User: The target is an SMI1/KNR4 family protein from Nonomuraea: MAYDPAALDRLTSLVPPPASPIFGIRSWDEVFRALDLRLPPDYIAFIERYGECEFARWIGVFDFRTLTDEQLAHIPEWMDYYRDLREDSPEDFRLAMWPEPGGFFQWGSTIDGDAMGWMTVGKPEEWPIMIVARHHDEDLPVQETMTEWLVGWASGARFGSWAFSATSEEHPLICEPRD

The starting design is a 72-residue minibinder: VSDEEIRRFVEAIREQLEKLGPLSPYISNYRRDVRELFSLYEAGDFDAIRRLVRTDSMSRLFRLIMRRLARR

Backbone model:
């Protein structure tokens, strides 16, 4: 399916990529093979521009190419964190977790412990966004790409109890490498 | 929370970081607090660690990690 770059173009206008981005060294084929999973084309295009990065000293976006082969092989164990959380607080967390069918696959986090990811339902380009906020009982998937979601946040169109304005002094609307 | 439990907790987090990498939710979802935890541990300030572990976010991480250790 054709990738529409409009959201990424808008994002670069709102919050330019870092001047000296940090890119992972793995090829996408190595990542996809290790996961046995392809990732959304807008995410790929985003990471090739921004690298491992953090928006507003708050929202981090993961470059899976920064991981070793051994770490990539252990990504299913990342989801054990959310399975443990589901067991610990079943009334608060009922999400399916990848590699369970259609399960949550995390692409980022905030420094406050919110998680952002995809529900892996259907083709990668169709995966909705899911937010697992630290203090929110349940969210609904958002039918947007990751880049569309980031544009919505960066433009101020989307606020909630787990989000804040991107224009605070502590959290300026910039993107820096995440190290 | 005993000094020994603190040591086990910190060592388990170090193990998670080494095995799963810095993007693992055990680390990335607690990034601010894990940095503080490591700083306090290096300083030997176990009383401050006990206070940190009682915060809402770190109490969750502590509970999950210690439960995993108990299953070993």

Where do they meet?

Advisor: The binder covers an aromatic patch formed by target F62, W78, Y81 and Y82. Around it lie the target's acidic E77, D84, E87 and D88, polar Q106 and basic R134. Binder helix 2 and the preceding loop occupy the patch, flanked by helices 1 and 4. Every structure and binding outcome here is a computational prediction, not a measurement. Each trial is compared with the incumbent, the best design so far, and substitutions always refer to the binder.

User: Binder P25, at the start of helix 2, nestles against target W78, Y81 and Y82. Is complex formation favoured or disfavoured by P to L at position 25?

Advisor: Disfavoured, in the prediction. The variant has no reliable pose, so its contacts are unknown. Proline's compact, rigid ring may fit among these aromatics better than the longer leucine.

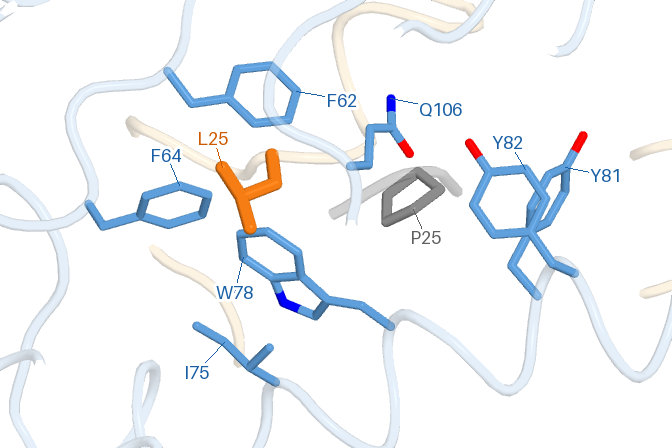
P to L at position 25, overlaid on the incumbent's pose, with the old side chain gray, the new one orange and target residues, including W78, Y81 and Y82, blue. These views use one predicted model apiece and draw its polar contacts as dashes; the text counts only contacts that most of the models share.

User: Binder N29, in helix 2, hydrogen-bonds to target Y82 and Q106. With N to F at position 29, would binding get stronger?

Advisor: No, it is predicted to weaken instead, and the placement is uncertain. Phenylalanine adds bulk and cannot make the amide's hydrogen bonds, either of which could matter.

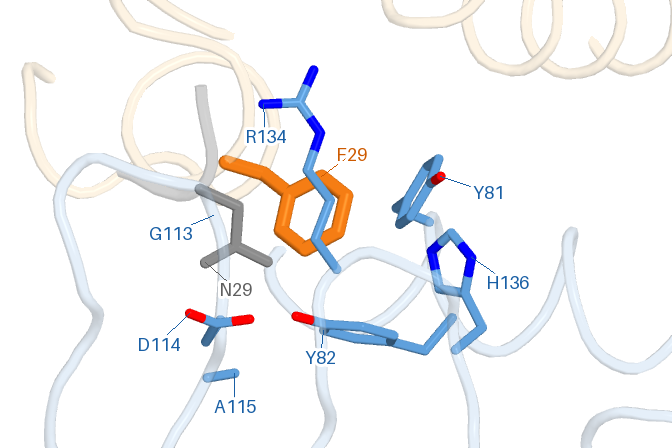
N to F at position 29, with target Y81, Y82 and D114.

User: Binder Y26, also in helix 2, lies against target Y81 and hydrogen-bonds to D84. Would you expect Y to R at position 26 to loosen the hold?

Advisor: Yes, the modelled hold loosens greatly, with no dependable pose. Arginine might seem suited to the nearby acid, but the result suggests that ring packing against target Y81 matters more.

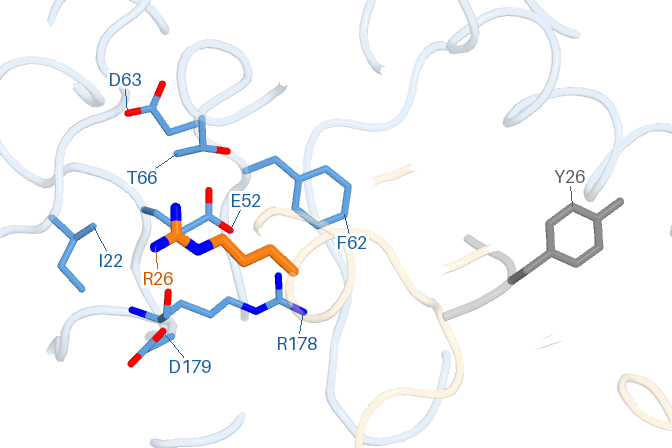
Y to R at position 26, overlaid on the incumbent's pose, with target E52, F62 and D63.

User: Binder L23, in the loop, touches target F62, L67 and W78. Binder Y30 packs and hydrogen-bonds with target Y81, while binder R67 forms a salt bridge with target D88. Is affinity likely to rise or fall with L to E at position 23, Y to K at position 30 and R to K at position 67?

Advisor: Likely to fall, by the prediction. No new contacts can be trusted. Putting charges against hydrophobic surfaces is a plausible cost, but this trial cannot separate the substitutions.

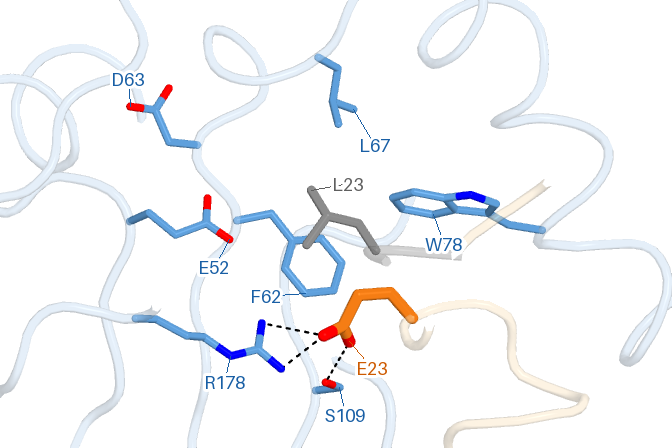
L to E at position 23, with target F62, L67 and W78.

User: Binder K19, in helix 1, touches target H74 and pairs with E77, and binder S24, in the loop, touches target W78. Is complex formation favoured by K to R at position 19, S to A at position 24 and N to F at position 29, which removes the amide bonded to target Y82 and Q106?

Advisor: It is predicted to be disfavoured, and the pose is unresolved. The phenylalanine already does worse alone, so it may explain the loss. The other substitutions fail to rescue it.

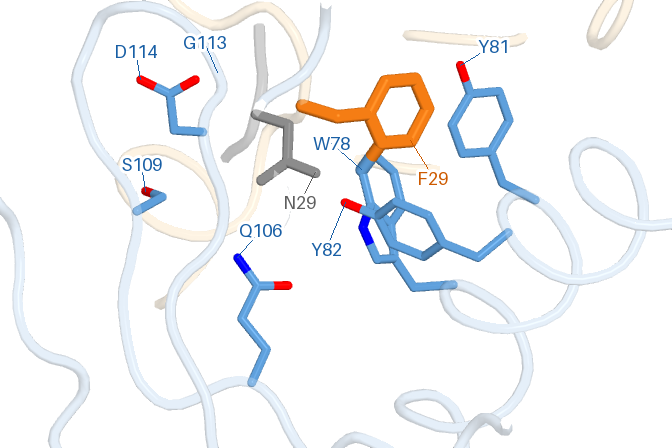
N to F at position 29, with target W78, Y82 and Q106.

User: Binder R71, in helix 4, pairs with target E87. Would binding strengthen with R to N at position 71, plus S to L at position 24 beside target W78 and N to Y at position 29 beside target Y82?

Advisor: No, computed binding weakens sharply, with no convincing placement. Crowding at the aromatic patch and a lost salt bridge could both contribute.

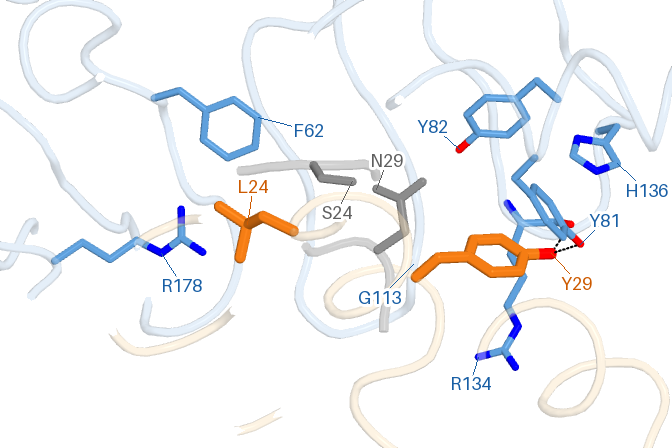
N to Y at position 29 and S to L at position 24, with target F62, Y81 and Y82.

User: Leucine is closer in size to the asparagine that bonds to target Y82 and Q106. Would N to L at position 29 loosen the hold?

Advisor: Yes, it is expected to loosen. The contacts are uncertain, but similar size appears insufficient without the polar amide.

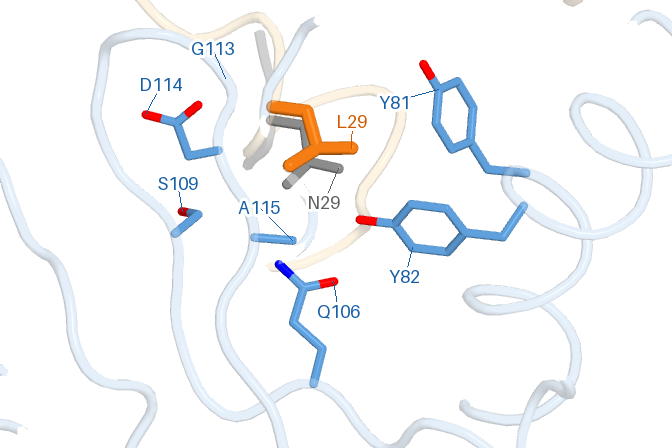
N to L at position 29, with target Y81, Y82 and Q106.

User: Binder G21, in the loop, grazes target Q71. Binder R32 touches target I111 and pairs with D112, and binder R63 pairs with target D88. Assess the affinity with G to L at position 21, R to T at position 32 and R to N at position 63.

Advisor: A large loss is predicted, and no clear pose emerges. Removing the salt bridges or restricting the glycine's backbone freedom might be responsible, though neither is tested alone.

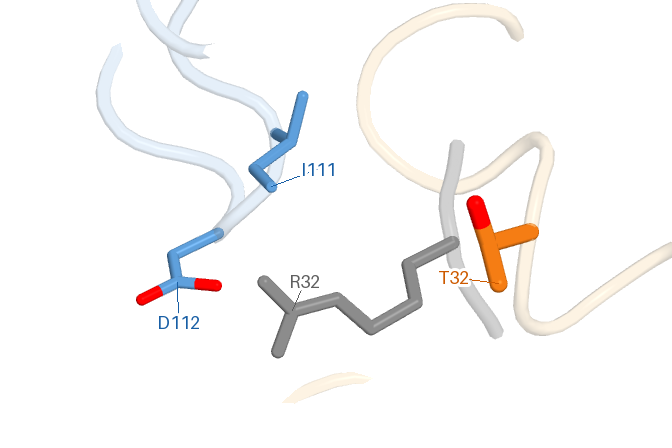
R to T at position 32, with target I111 and D112.

User: Histidine could offer its own hydrogen bonds to target Y82 and Q106. Is complex formation favoured or disfavoured by N to H at position 29?

Advisor: Disfavoured in the modelling, which leaves the contacts unsettled. Polarity alone seems inadequate, perhaps because the ring places its donor and acceptor differently from the amide.

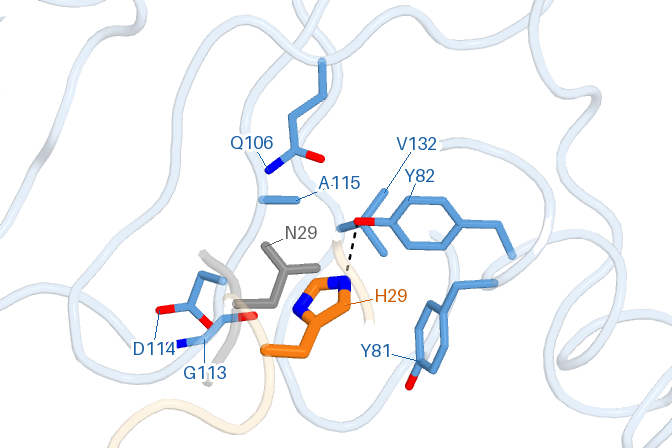
N to H at position 29, with target Y82, Q106 and D114.

User: If the binder carried N to P at position 29, giving up those same hydrogen bonds, would binding get stronger?

Advisor: No, it is predicted to weaken, again without a reliable pose. Proline lacks the side-chain amide and may also distort helix 2.

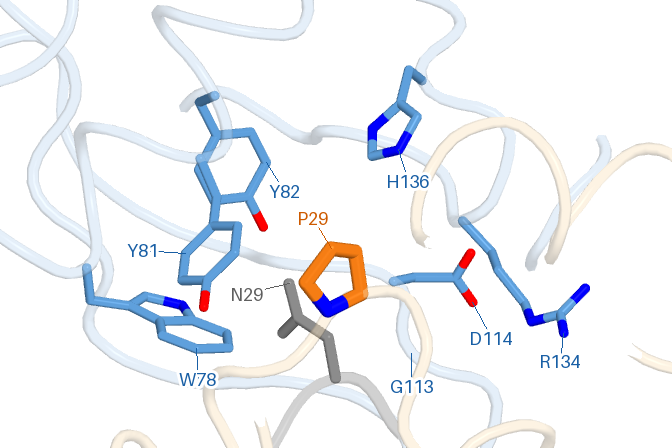
N to P at position 29, with target W78, Y81 and Y82.

User: Binder R67, in helix 4, rests against target D88 and forms a salt bridge with it. Would R to K at position 67 alone loosen the hold?

Advisor: No, the predicted hold tightens greatly, and this variant becomes the incumbent. Binder K67 keeps the salt bridge without the packing. Elsewhere, binder L20 loses its backbone hydrogen bond with target W78, and binder S24 and R32 lose packing. These contacts do not explain the gain. The result does suggest that the earlier combination containing this lysine suffers from its substitutions at position 23, position 30 or both.

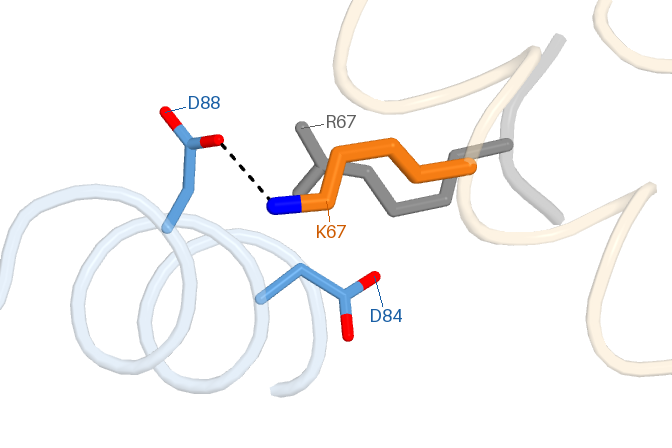
R to K at position 67, with target D84 and D88.

User: Binder L20, in helix 1, now touches target H74 and E77, and binder Y30 still meets target Y81. Binder R60, in helix 4, touches target H136 and hydrogen-bonds to the R134 backbone. Assess the affinity with L to F at position 20, Y to W at position 30 and R to L at position 60.

Advisor: It is predicted to drop steeply. Binder F20 touches target H74, E77 and W78, and binder L60 touches target L85. Binder W30 keeps the hydrogen bond to target Y81 but packs against R134 instead. Binder R31 and R32 also gain contacts, so added contacts need not mean improvement. Lost packing on target Y81 or the lost backbone bond might outweigh them.

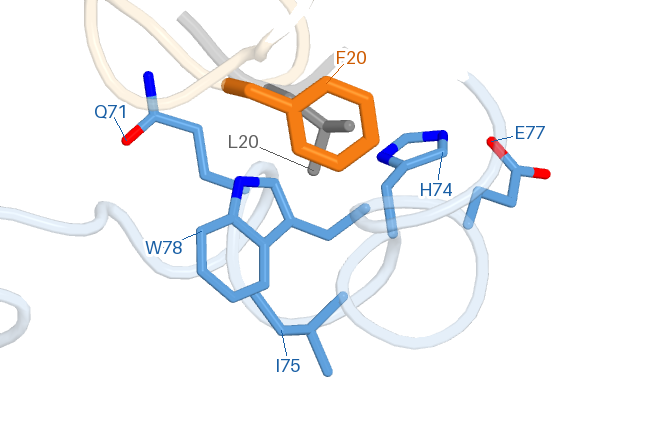
L to F at position 20, with target H74, E77 and W78.

User: Is complex formation favoured or disfavoured by Y to H at position 30, replacing the helix 2 ring that packs and hydrogen-bonds with target Y81?

Advisor: Favoured in the prediction, so H30 joins K67 in the incumbent. Histidine keeps both interactions. Binder L20 and S24 regain their contacts with target W78, and binder Y26 switches its hydrogen bond from target D84 to the Y81 backbone. Binder R63 and L64 lose contacts with target D88. The smaller ring may let its neighbours settle more closely on the aromatic patch.

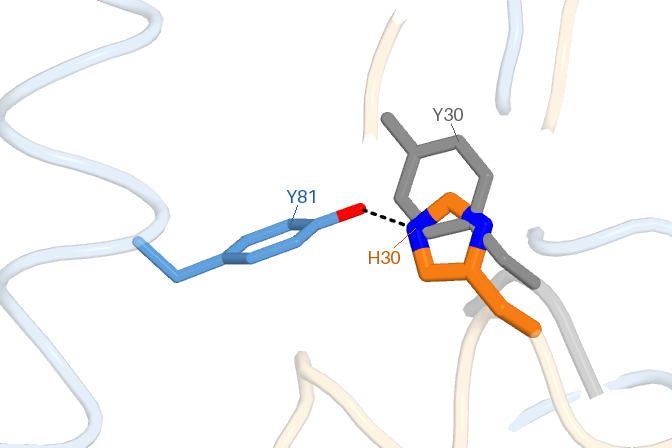
Y to H at position 30, with target Y81.

User: Binder Y26 now packs and bonds with target Y81. Binder G21 only brushes target L67 and Q71, and binder R32 skims target I111 and D112. Would binding strengthen with G to K at position 21, Y to N at position 26 and R to F at position 32?

Advisor: No, modelled binding becomes much weaker, with no trustworthy pose. Losing the ring at position 26 is a reasonable suspect, given the arginine result there, but the other substitutions may contribute.

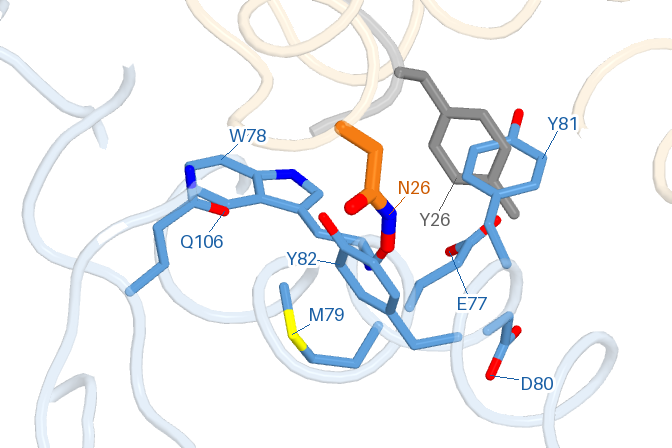
Y to N at position 26, with target W78, Y81 and Y82.

User: Binder L20 contacts target H74, E77 and W78, binder I27 has no steady partner, and binder R60 contacts target L85, R134 and H136. Would L to Y at position 20, I to Y at position 27 and R to E at position 60 loosen the hold?

Advisor: No, it is predicted to tighten, and all three enter the incumbent. Binder Y20 keeps the packing and hydrogen-bonds to target E77, though the backbone bond with W78 goes. Binder Y27 still makes no steady target contact. Binder E60 stays against target L85, and both it and binder D56 form salt bridges with target R134. Binder L23 and Y26 add packing on target F64 and W78, respectively. Better charge matching and a hydrogen-bonding ring plausibly help, but no single substitution can take the credit.

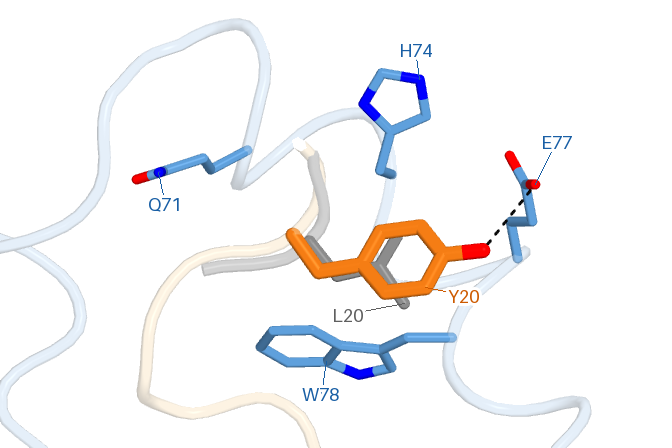
L to Y at position 20, with target H74, E77 and W78.

User: Binder E18 makes a backbone hydrogen bond with target Q71, which binder G21 grazes. Binder N29 touches target Y81 and bonds to Y82 and Q106. Assess the affinity with E to L at position 18, G to Q at position 21 and N to D at position 29.

Advisor: A large loss is expected, and the pose is uncertain. Aspartate keeps asparagine's shape but loses its hydrogen-bond donor and adds a charge, which may suit this site poorly. The accompanying substitutions prevent a firm attribution.

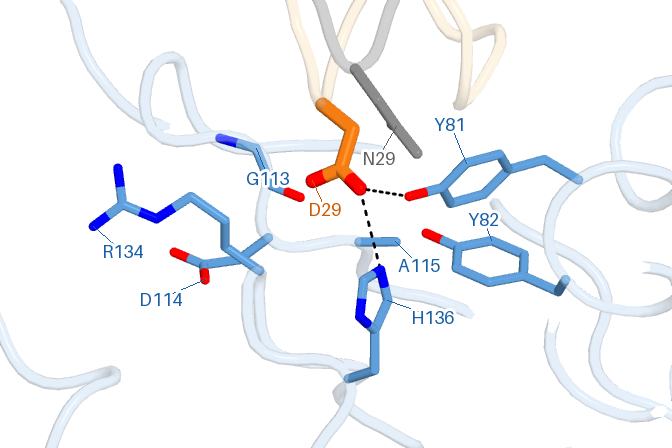
N to D at position 29, with target Y81, Y82 and D114.

User: Which design ranks best overall?

Advisor: The last incumbent, predicted to bind far better than the start: VSDEEIRRFVEAIREQLEKYGPLSPYYSNHRRDVRELFSLYEAGDFDAIRRLVRTDSMSELFRLIMKRLARR

It carries L to Y at position 20, I to Y at position 27, Y to H at position 30, R to E at position 60 and R to K at position 67.

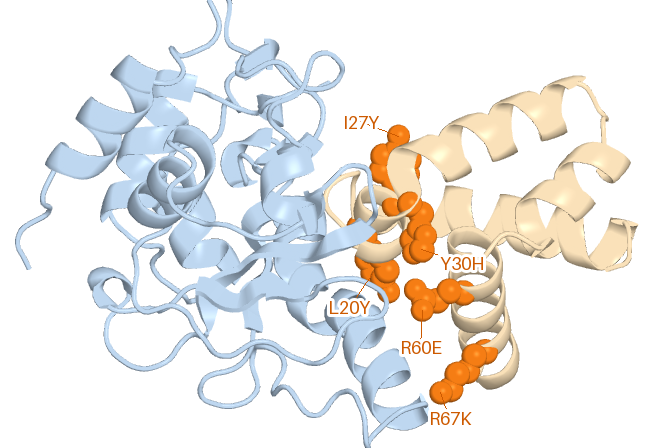
The final complex, with the target pale blue, the binder pale orange and side chains that differ from the start as orange spheres.

User: What does this target want from a binder?

Advisor: The predictions favour a close fit on the aromatic patch, using the binder's hydrophobic L23, compact P25 and aromatic Y26. They favour asparagine at position 29, bonding to target Y82 and Q106, and histidine over tyrosine at position 30.

Around that core, they favour basic side chains facing the target's acidic helix, with lysine preferred to arginine at position 67. An acid at position 60 facing target R134 and tyrosines at positions 20 and 27 are supported only as a group.

They disfavour leucine at position 25, losing the ring at position 26 and every replacement tried for N29. Charging position 23 or replacing G21 also looks risky, though that evidence comes only from combined substitutions.